Substitutions in a minibinder against a Geodermatophilaceae protein

The target is the Regulator of ribonuclease activity B domain-containing protein from Geodermatophilaceae.

Target sequence: MGELSLPEQLALTAETVEQNLAHGDQVHAPRPIDHTAAFRARRAAVAAGDELTAAGYRVDGLYRRLLTVWLEFSAMTAVDHATAAAFTEEVVGIVRRHGGRYDGWGGFLVPPDPA

Starting binder, the first template: MEELSDEEIERKAEEAIRAAREGRETPEEAAIRILESVGLPPLGYFIGSHGNEPPDPGDRFLRYLRRVVISYQDEELRRAARRIIEAADRIIER

Modelled complex:
């Protein structure tokens, strides 16, 4: 499976944080952050979802498209560099332990408060 | 916000998917447009970290919609957006 290594995933996370900062995002403000992962078998996705739930995430979706089982999950979190690196490491680790491919995270900007 | 019929939602989803597949809009633009067209609140700027994207623009449209609906905190808004997602899913699987 053509999956990214953890260092590559961390580099993508860092790039995303820089894009948030460049657009004026309040990176320390918690907001809903979504994650997506792909599995070949439903039972692996369910097991990963159970571990993610135990780690504090909410499973938002589990569905099959062709030969891929997609797992969607989320948490309320900040996206500053340290926080985003930490959750990337956590979710990549959980997903890979269950044989899945982590497919990234995203969220909407939190604009600055009016002065 | 007035609820549209399932048939009206399906027609809107079909047009949005066609626009994305034909390159008239990006999948993200088409998703934003359909949400706005049914009266769902405007969404802020979305930024994401992605590994591999699905090759079909219809699948990218659907994936983007699913990501957006998570950002709605109001369950009524999530339910309304899920109706669009379900219609799009049926169209793409055809």
């Amino acid at each position: 499976m053509g999956e990214l290594s953890l260092p590559e995933q961390l580099a993508l996370t860092a790039e995303t944080v820089e894009q948030n900062l460049a657009h004026g995002d309040q990176v320390h403000a918690p907001r809903p952050i979504d994650h997506t992962a792909a599995f070949r078998a439903r039972r692996a996705a369910v097991a990963a979802g159970d571990e993610l739930t135990a780690a504090g995430y909410r499973v938002d979706g589990l569905y099959r498209r062709l030969l891929t089982v997609w797992l969607e999950f989320s948490a309320m979190t900040a996206v500053d560099h340290a926080t985003a690196a930490a959750f990337t490491e956590e979710v990549v680790g959980i997903v890979r332990r269950h044989g899945g491919r982590y497919d990234g995270w995203g969220g909407f900007l939190v604009p600055p408060d009016p002065a | 916000m007035e609820e549209l019929s399932d048939e009206e939602i399906e027609r809107k989803a079909e047009e949005a998917i066609r626009a994305a597949r034909e390159g008239r809009e990006t999948p993200e633009e088409a998703a934003i447009r359909i949400l706005e067209s049914v009266g769902l609140p405007p969404l802020g700027y979305f930024i994401g970290s992605h590994g591999n994207e699905p090759p079909d623009p219809g699948d990218r449209f659907l994936r983007y919609l699913r990501r957006v609906v998570i950002s709605y905190q109001d369950e009524e808004l999530r339910r309304a957006a899920r109706r669009i997602i379900e219609a799009a899913d049926r169209i793409i699987e055809r």

All structures and binding changes here are computed from modelled interfaces, not measured.

What happens when binder Leu62 goes to Tyr and Arg66 to Glu? Leu62 grazes target Arg65, while Arg66 lies against target Tyr63 and Glu72, hydrogen bonding to the former. The pair is predicted to impair binding severely. No reliable bound structure emerges. A negative charge beside target Glu72 may be responsible, but the two effects cannot be separated.

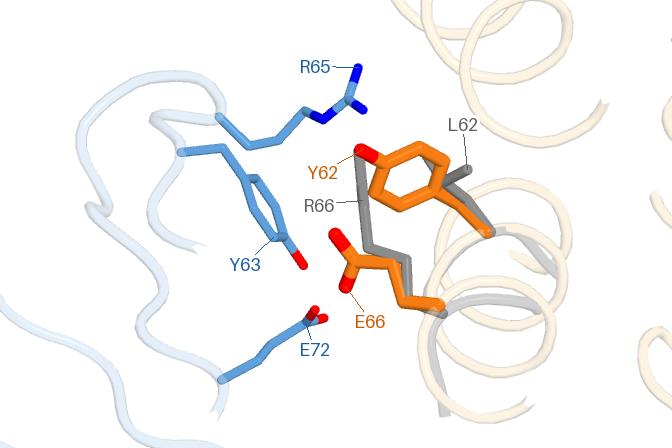
Leu62 to Tyr and Arg66 to Glu, overlaid on the template's pose, with old side chains gray, new ones orange, and target Tyr63, Arg65 and Glu72 blue. The close-ups each come from a single predicted structure, whose polar contacts are dashed; the description keeps to bonds found in a majority of the models.

What about Gly51 to Pro, where a binder loop brushes target Asp103? Predicted binding is essentially unchanged, and the template stays. Proline rests against Asp103, apparently without net benefit.

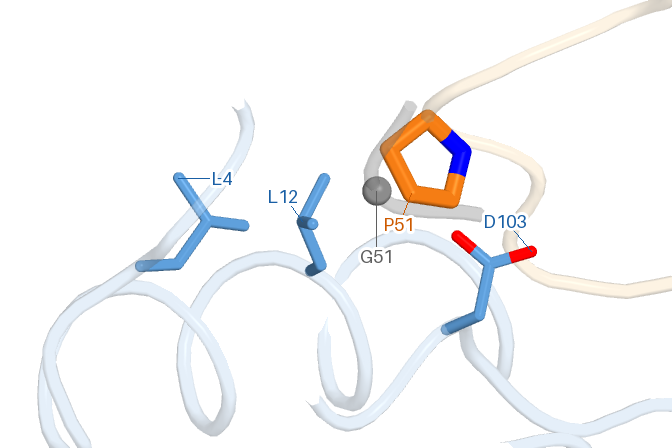
Gly51 to Pro, with target Leu4, Leu12 and Asp103.

How do Phe46 to Tyr and Asn52 to Ser fare together? Phe46, on the binder's strand, covers target Gly106, Gly107 and Phe108; loop residue Asn52 hydrogen bonds with target Gly2 and Asp103. The mutant is computed to be strongly favorable and becomes the template. Tyr46 keeps the ring's contacts and adds a hydrogen bond to target Asp34. Ser52 gives up Gly2 but touches target Trp70 and bonds to Asp103 through both backbone and side chain. Either new hydroxyl could help by pairing with a carboxylate.

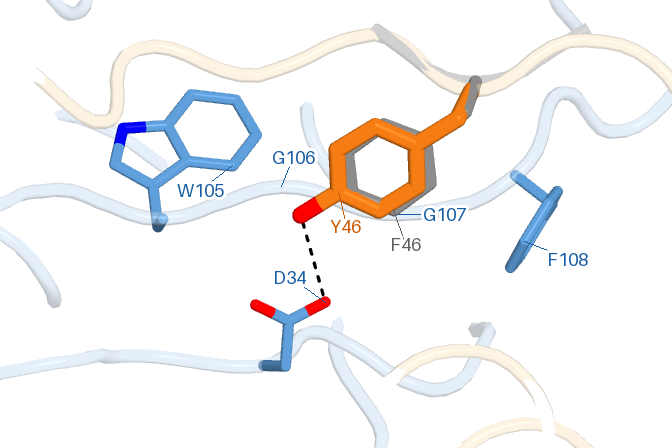
Phe46 to Tyr, with target Asp34 and Trp105 through Phe108.

What does Arg67 to Met do? This arginine, in the binder's third helix, forms a salt bridge with target Asp34. The substitution is predicted to impair binding and is dropped. Methionine still touches Asp34 but offers it no polar partner, a likely cost. Binder Val68 also loses target Phe108, and binder Asp89 its salt bridge to target Arg65.

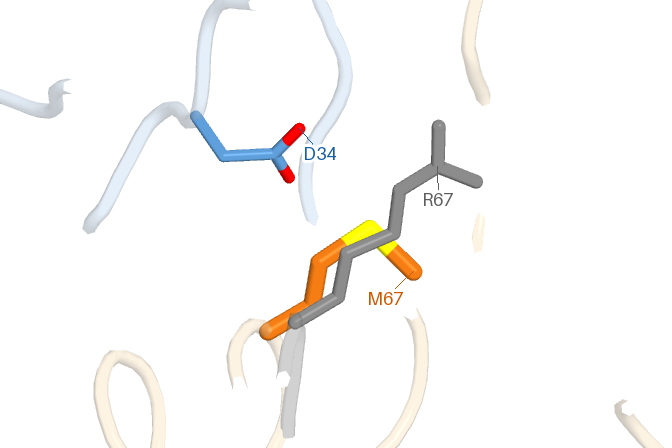
Arg67 to Met, with target Asp34.

What follows from His50 to Asp? This binder loop residue hydrogen bonds to target Asp34 and the Gly104 backbone, and contacts target His35, Thr36 and Trp105. The change is computed to be roughly neutral and is not kept. Aspartate only skims target Asp103 and Trp105, so the contacts do not explain why it is tolerated.

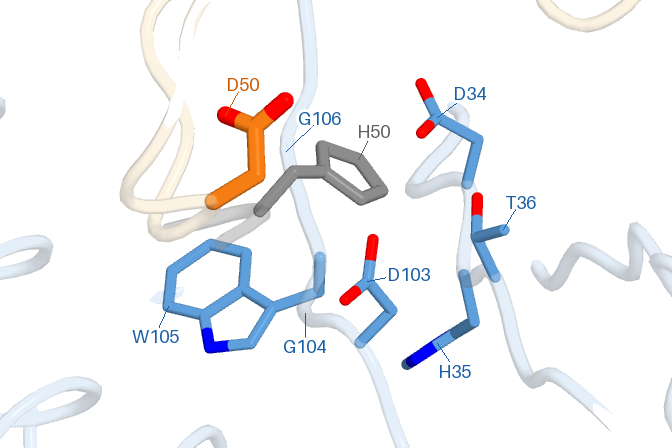
His50 to Asp, with target Asp34 through Thr36 and Asp103 through Gly106.

And Arg67 to His, again at the salt bridge with target Asp34? Predicted binding holds about level, and the template keeps arginine. Histidine touches Asp34 and hydrogen bonds to it. Set beside methionine, this suggests that a hydrogen bond can stand in for the charge pair.

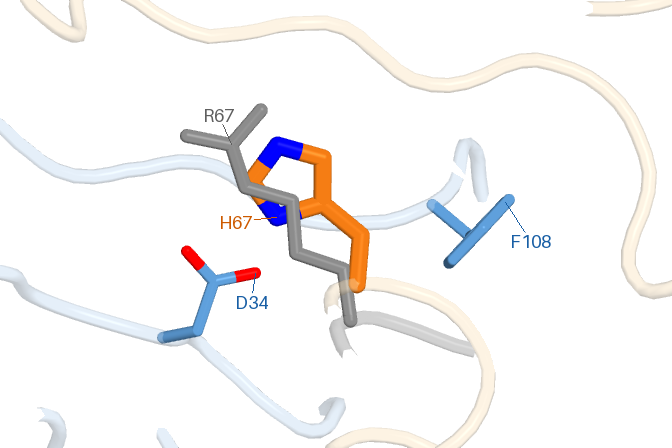
Arg67 to His, with target Asp34 and Phe108.

What if Tyr46 to Phe accompanies Arg67 to Met? Both original residues make polar contacts with target Asp34. This mutant is computed to be highly unfavorable, and it cannot be placed on the target with confidence. Since Met67 alone costs less, the Tyr46 hydroxyl appears to matter, at least when position 67 cannot bond to Asp34.

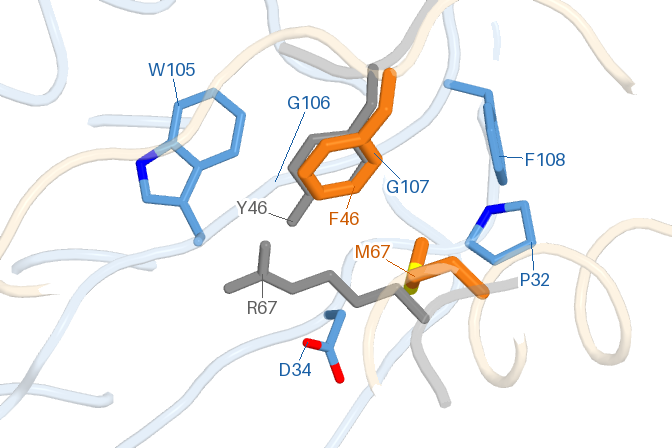
Tyr46 to Phe and Arg67 to Met, with target Pro32, Asp34 and Trp105 through Phe108.

How does Val69 to Lys fare, at a third-helix position with no lasting target contact? It is predicted to improve binding and joins the template. Lysine hydrogen bonds to the backbone of target Asp60, probably because its long chain spans a gap that valine cannot. Binder Arg66 and Ile70 gain contact with target Glu72, and binder Arg63 bridges to target Asp103, although binder Arg67 loses its salt bridge.

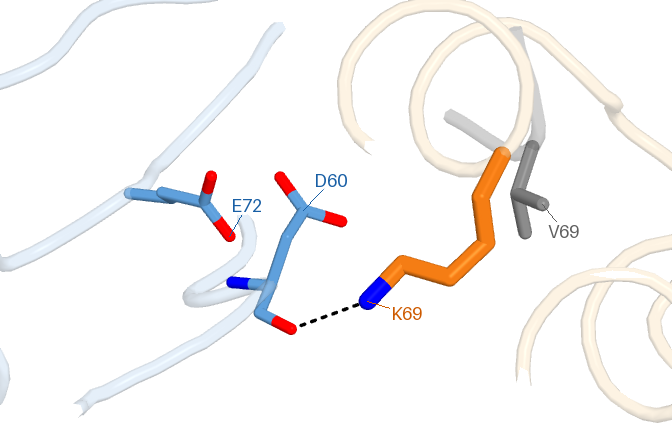
Val69 to Lys, with target Asp60 and Glu72.

What does Gly51 to Pro do in this template, where the glycine shares a backbone hydrogen bond with target Asp103? Here it is computed to be favorable and is carried forward. Proline cannot donate a backbone hydrogen bond, but it nestles against target Leu4 and Asp103, while binder His50 switches from the backbone of target Gly104 to that of Asp103. The Leu4 contact, absent when this substitution was neutral, may explain the difference, perhaps helped by a stiffer loop.

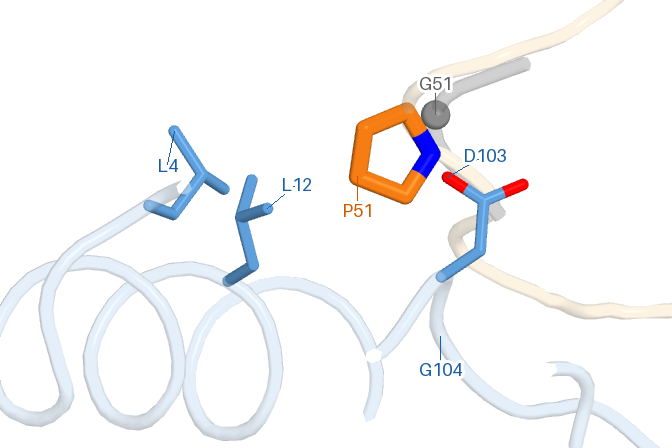
Gly51 to Pro, with target Leu4, Leu12, Asp103 and Gly104.

What about Arg67 to Asn, now that the arginine simply leans on target Asp34? The substitution is predicted to impair binding. Asparagine hardly reaches target Asp34 or Phe108. Polarity alone seems insufficient: the side chain probably also needs the reach of arginine or histidine.

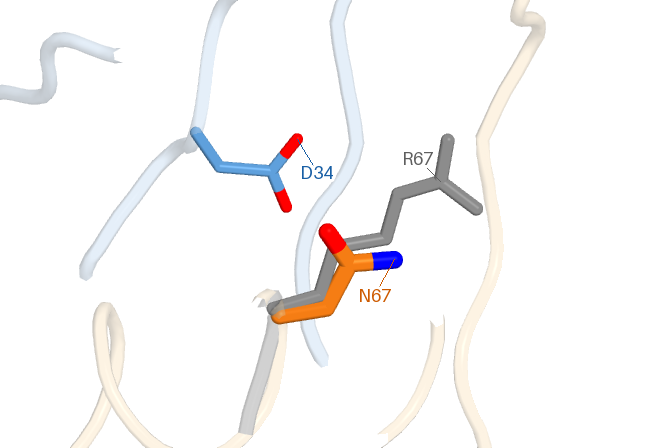
Arg67 to Asn, with target Asp34.

How does the binder's loop respond to His50 to Trp? The histidine bonds to target Asp34 and the Asp103 backbone while lying over target Gly104 and Trp105. The mutant is computed to be unfavorable. Tryptophan makes only glancing contact with target Leu12 and Asp103, and binder Ser52 loses its hydrogen bond to target Arg101. The larger ring probably does not fit the histidine's site.

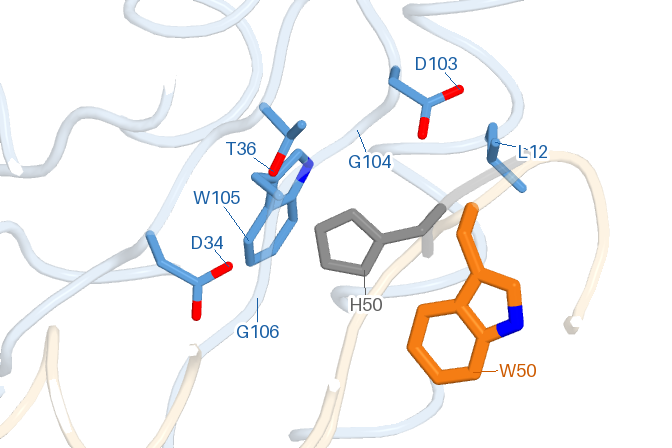
His50 to Trp, with target Leu12, Asp34, Thr36 and Asp103 through Gly106.

What comes of pairing Asp59 to Val with Arg66 to His? In the binder's third helix, Asp59 forms a salt bridge with target Arg65, and Arg66 rests on target Tyr63 and Glu72. Together the substitutions are predicted to impair binding. Valine merely grazes Arg65, as histidine does Glu72, and binder Arg63 loses target Trp70 and Asp103. The missing charge pair, the reduced packing or both could be responsible.

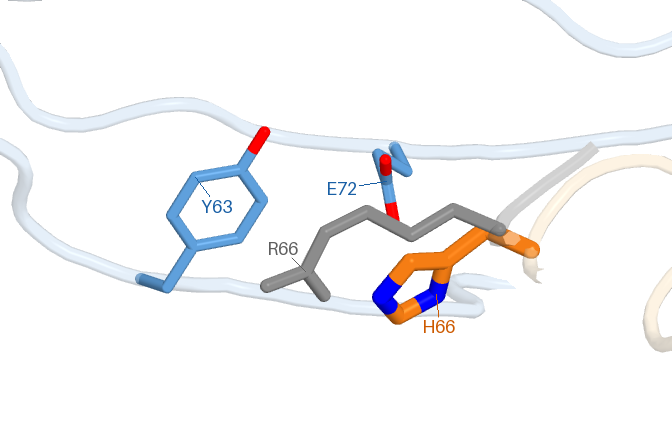
Arg66 to His, with target Tyr63 and Glu72.

And Arg66 to Leu alone, at the same contact with target Tyr63 and Glu72? This is computed to be unfavorable. Leucine keeps Tyr63, but both it and binder Ile70 lose Glu72. Arginine likely suits the site because it can lie along an aromatic ring while bringing positive charge near an acid.

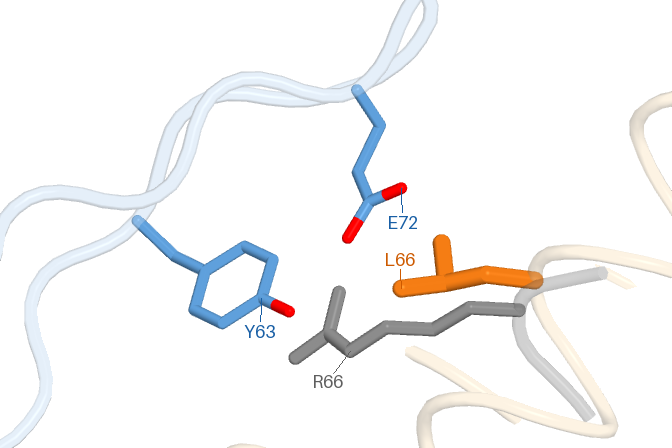
Arg66 to Leu, with target Tyr63 and Glu72.

What does Arg78 to Trp do in the binder's fourth helix, where the arginine sits near the like charge of target Arg58? The model predicts impaired binding. Tryptophan removes the like-charge pairing but scarcely meets Arg58. Although binder Arg67 regains its salt bridge, binder Lys69 loses its bond to target Asp60, which may outweigh any relief.

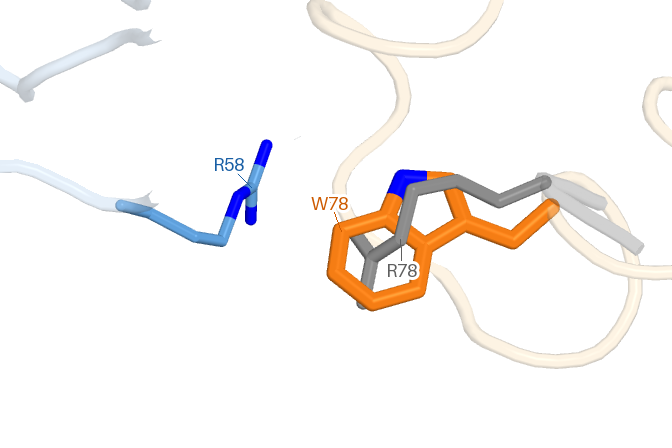
Arg78 to Trp, with target Arg58.

What about His50 to Arg, replacing the ring that bonds to target Asp34 and Asp103? It is predicted to impair binding. Despite the nearby acids, arginine finds no stable partner. With tryptophan also unfavorable and small aspartate tolerated in an earlier template, bulk seems a likelier cause than lost hydrogen bonds alone.

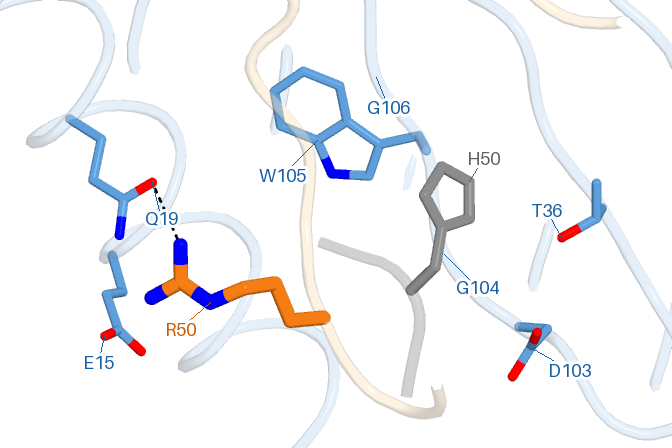
His50 to Arg, with target Glu15, Gln19, Thr36 and Asp103 through Gly106.

How does Tyr46 to Trp fare on the binder's strand? The tyrosine bonds to target Asp34 and covers target Gly106 through Phe108. The substitution is computed to be strongly unfavorable. Tryptophan retains those contacts and adds target Trp105, but binder His50 loses its Asp34 bond and Trp105 contact, and binder Tyr45 stops packing against target Leu109. The bigger ring may crowd its neighbors out of position.

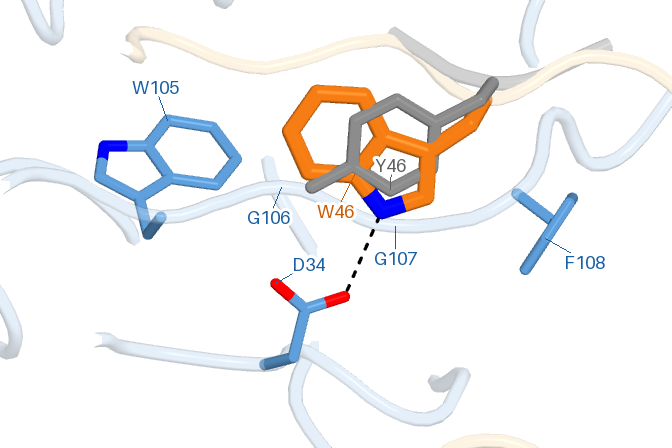
Tyr46 to Trp, with target Asp34 and Trp105 through Phe108.

Which design comes out best? It combines Phe46 to Tyr, Gly51 to Pro, Asn52 to Ser and Val69 to Lys. Its interface is modelled with confidence, and it is predicted to bind far better than the start.

Final sequence: MEELSDEEIERKAEEAIRAAREGRETPEEAAIRILESVGLPPLGYYIGSHPSEPPDPGDRFLRYLRRVKISYQDEELRRAARRIIEAADRIIER

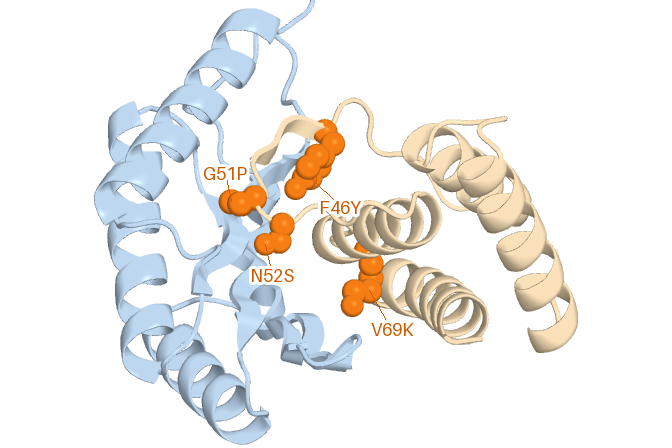
The final complex, with the target pale blue, the binder pale orange and the substituted side chains as orange spheres.

What does this target want from a binder? The predictions favor a strand whose backbone pairs with the target's Trp105 to Leu109 stretch, with tyrosine at binder position 46 covering the glycines and bonding to target Asp34. In the following binder loop, they favor a modestly sized polar residue such as histidine at 50, and proline at 51 in the company of the other retained substitutions, including serine at 52 beside target Asp103.

Along the binder's third helix, they favor arginine at 66 against target Tyr63 and Glu72, a polar side chain at 67 long enough to reach target Asp34, and lysine at 69 for the backbone of target Asp60. Binder Asp59 and Arg63 supply salt bridges, though neither is tested alone. The predictions argue against tryptophan at 46, 50 or 78, arginine at 50, leucine at 66, and methionine or asparagine at 67.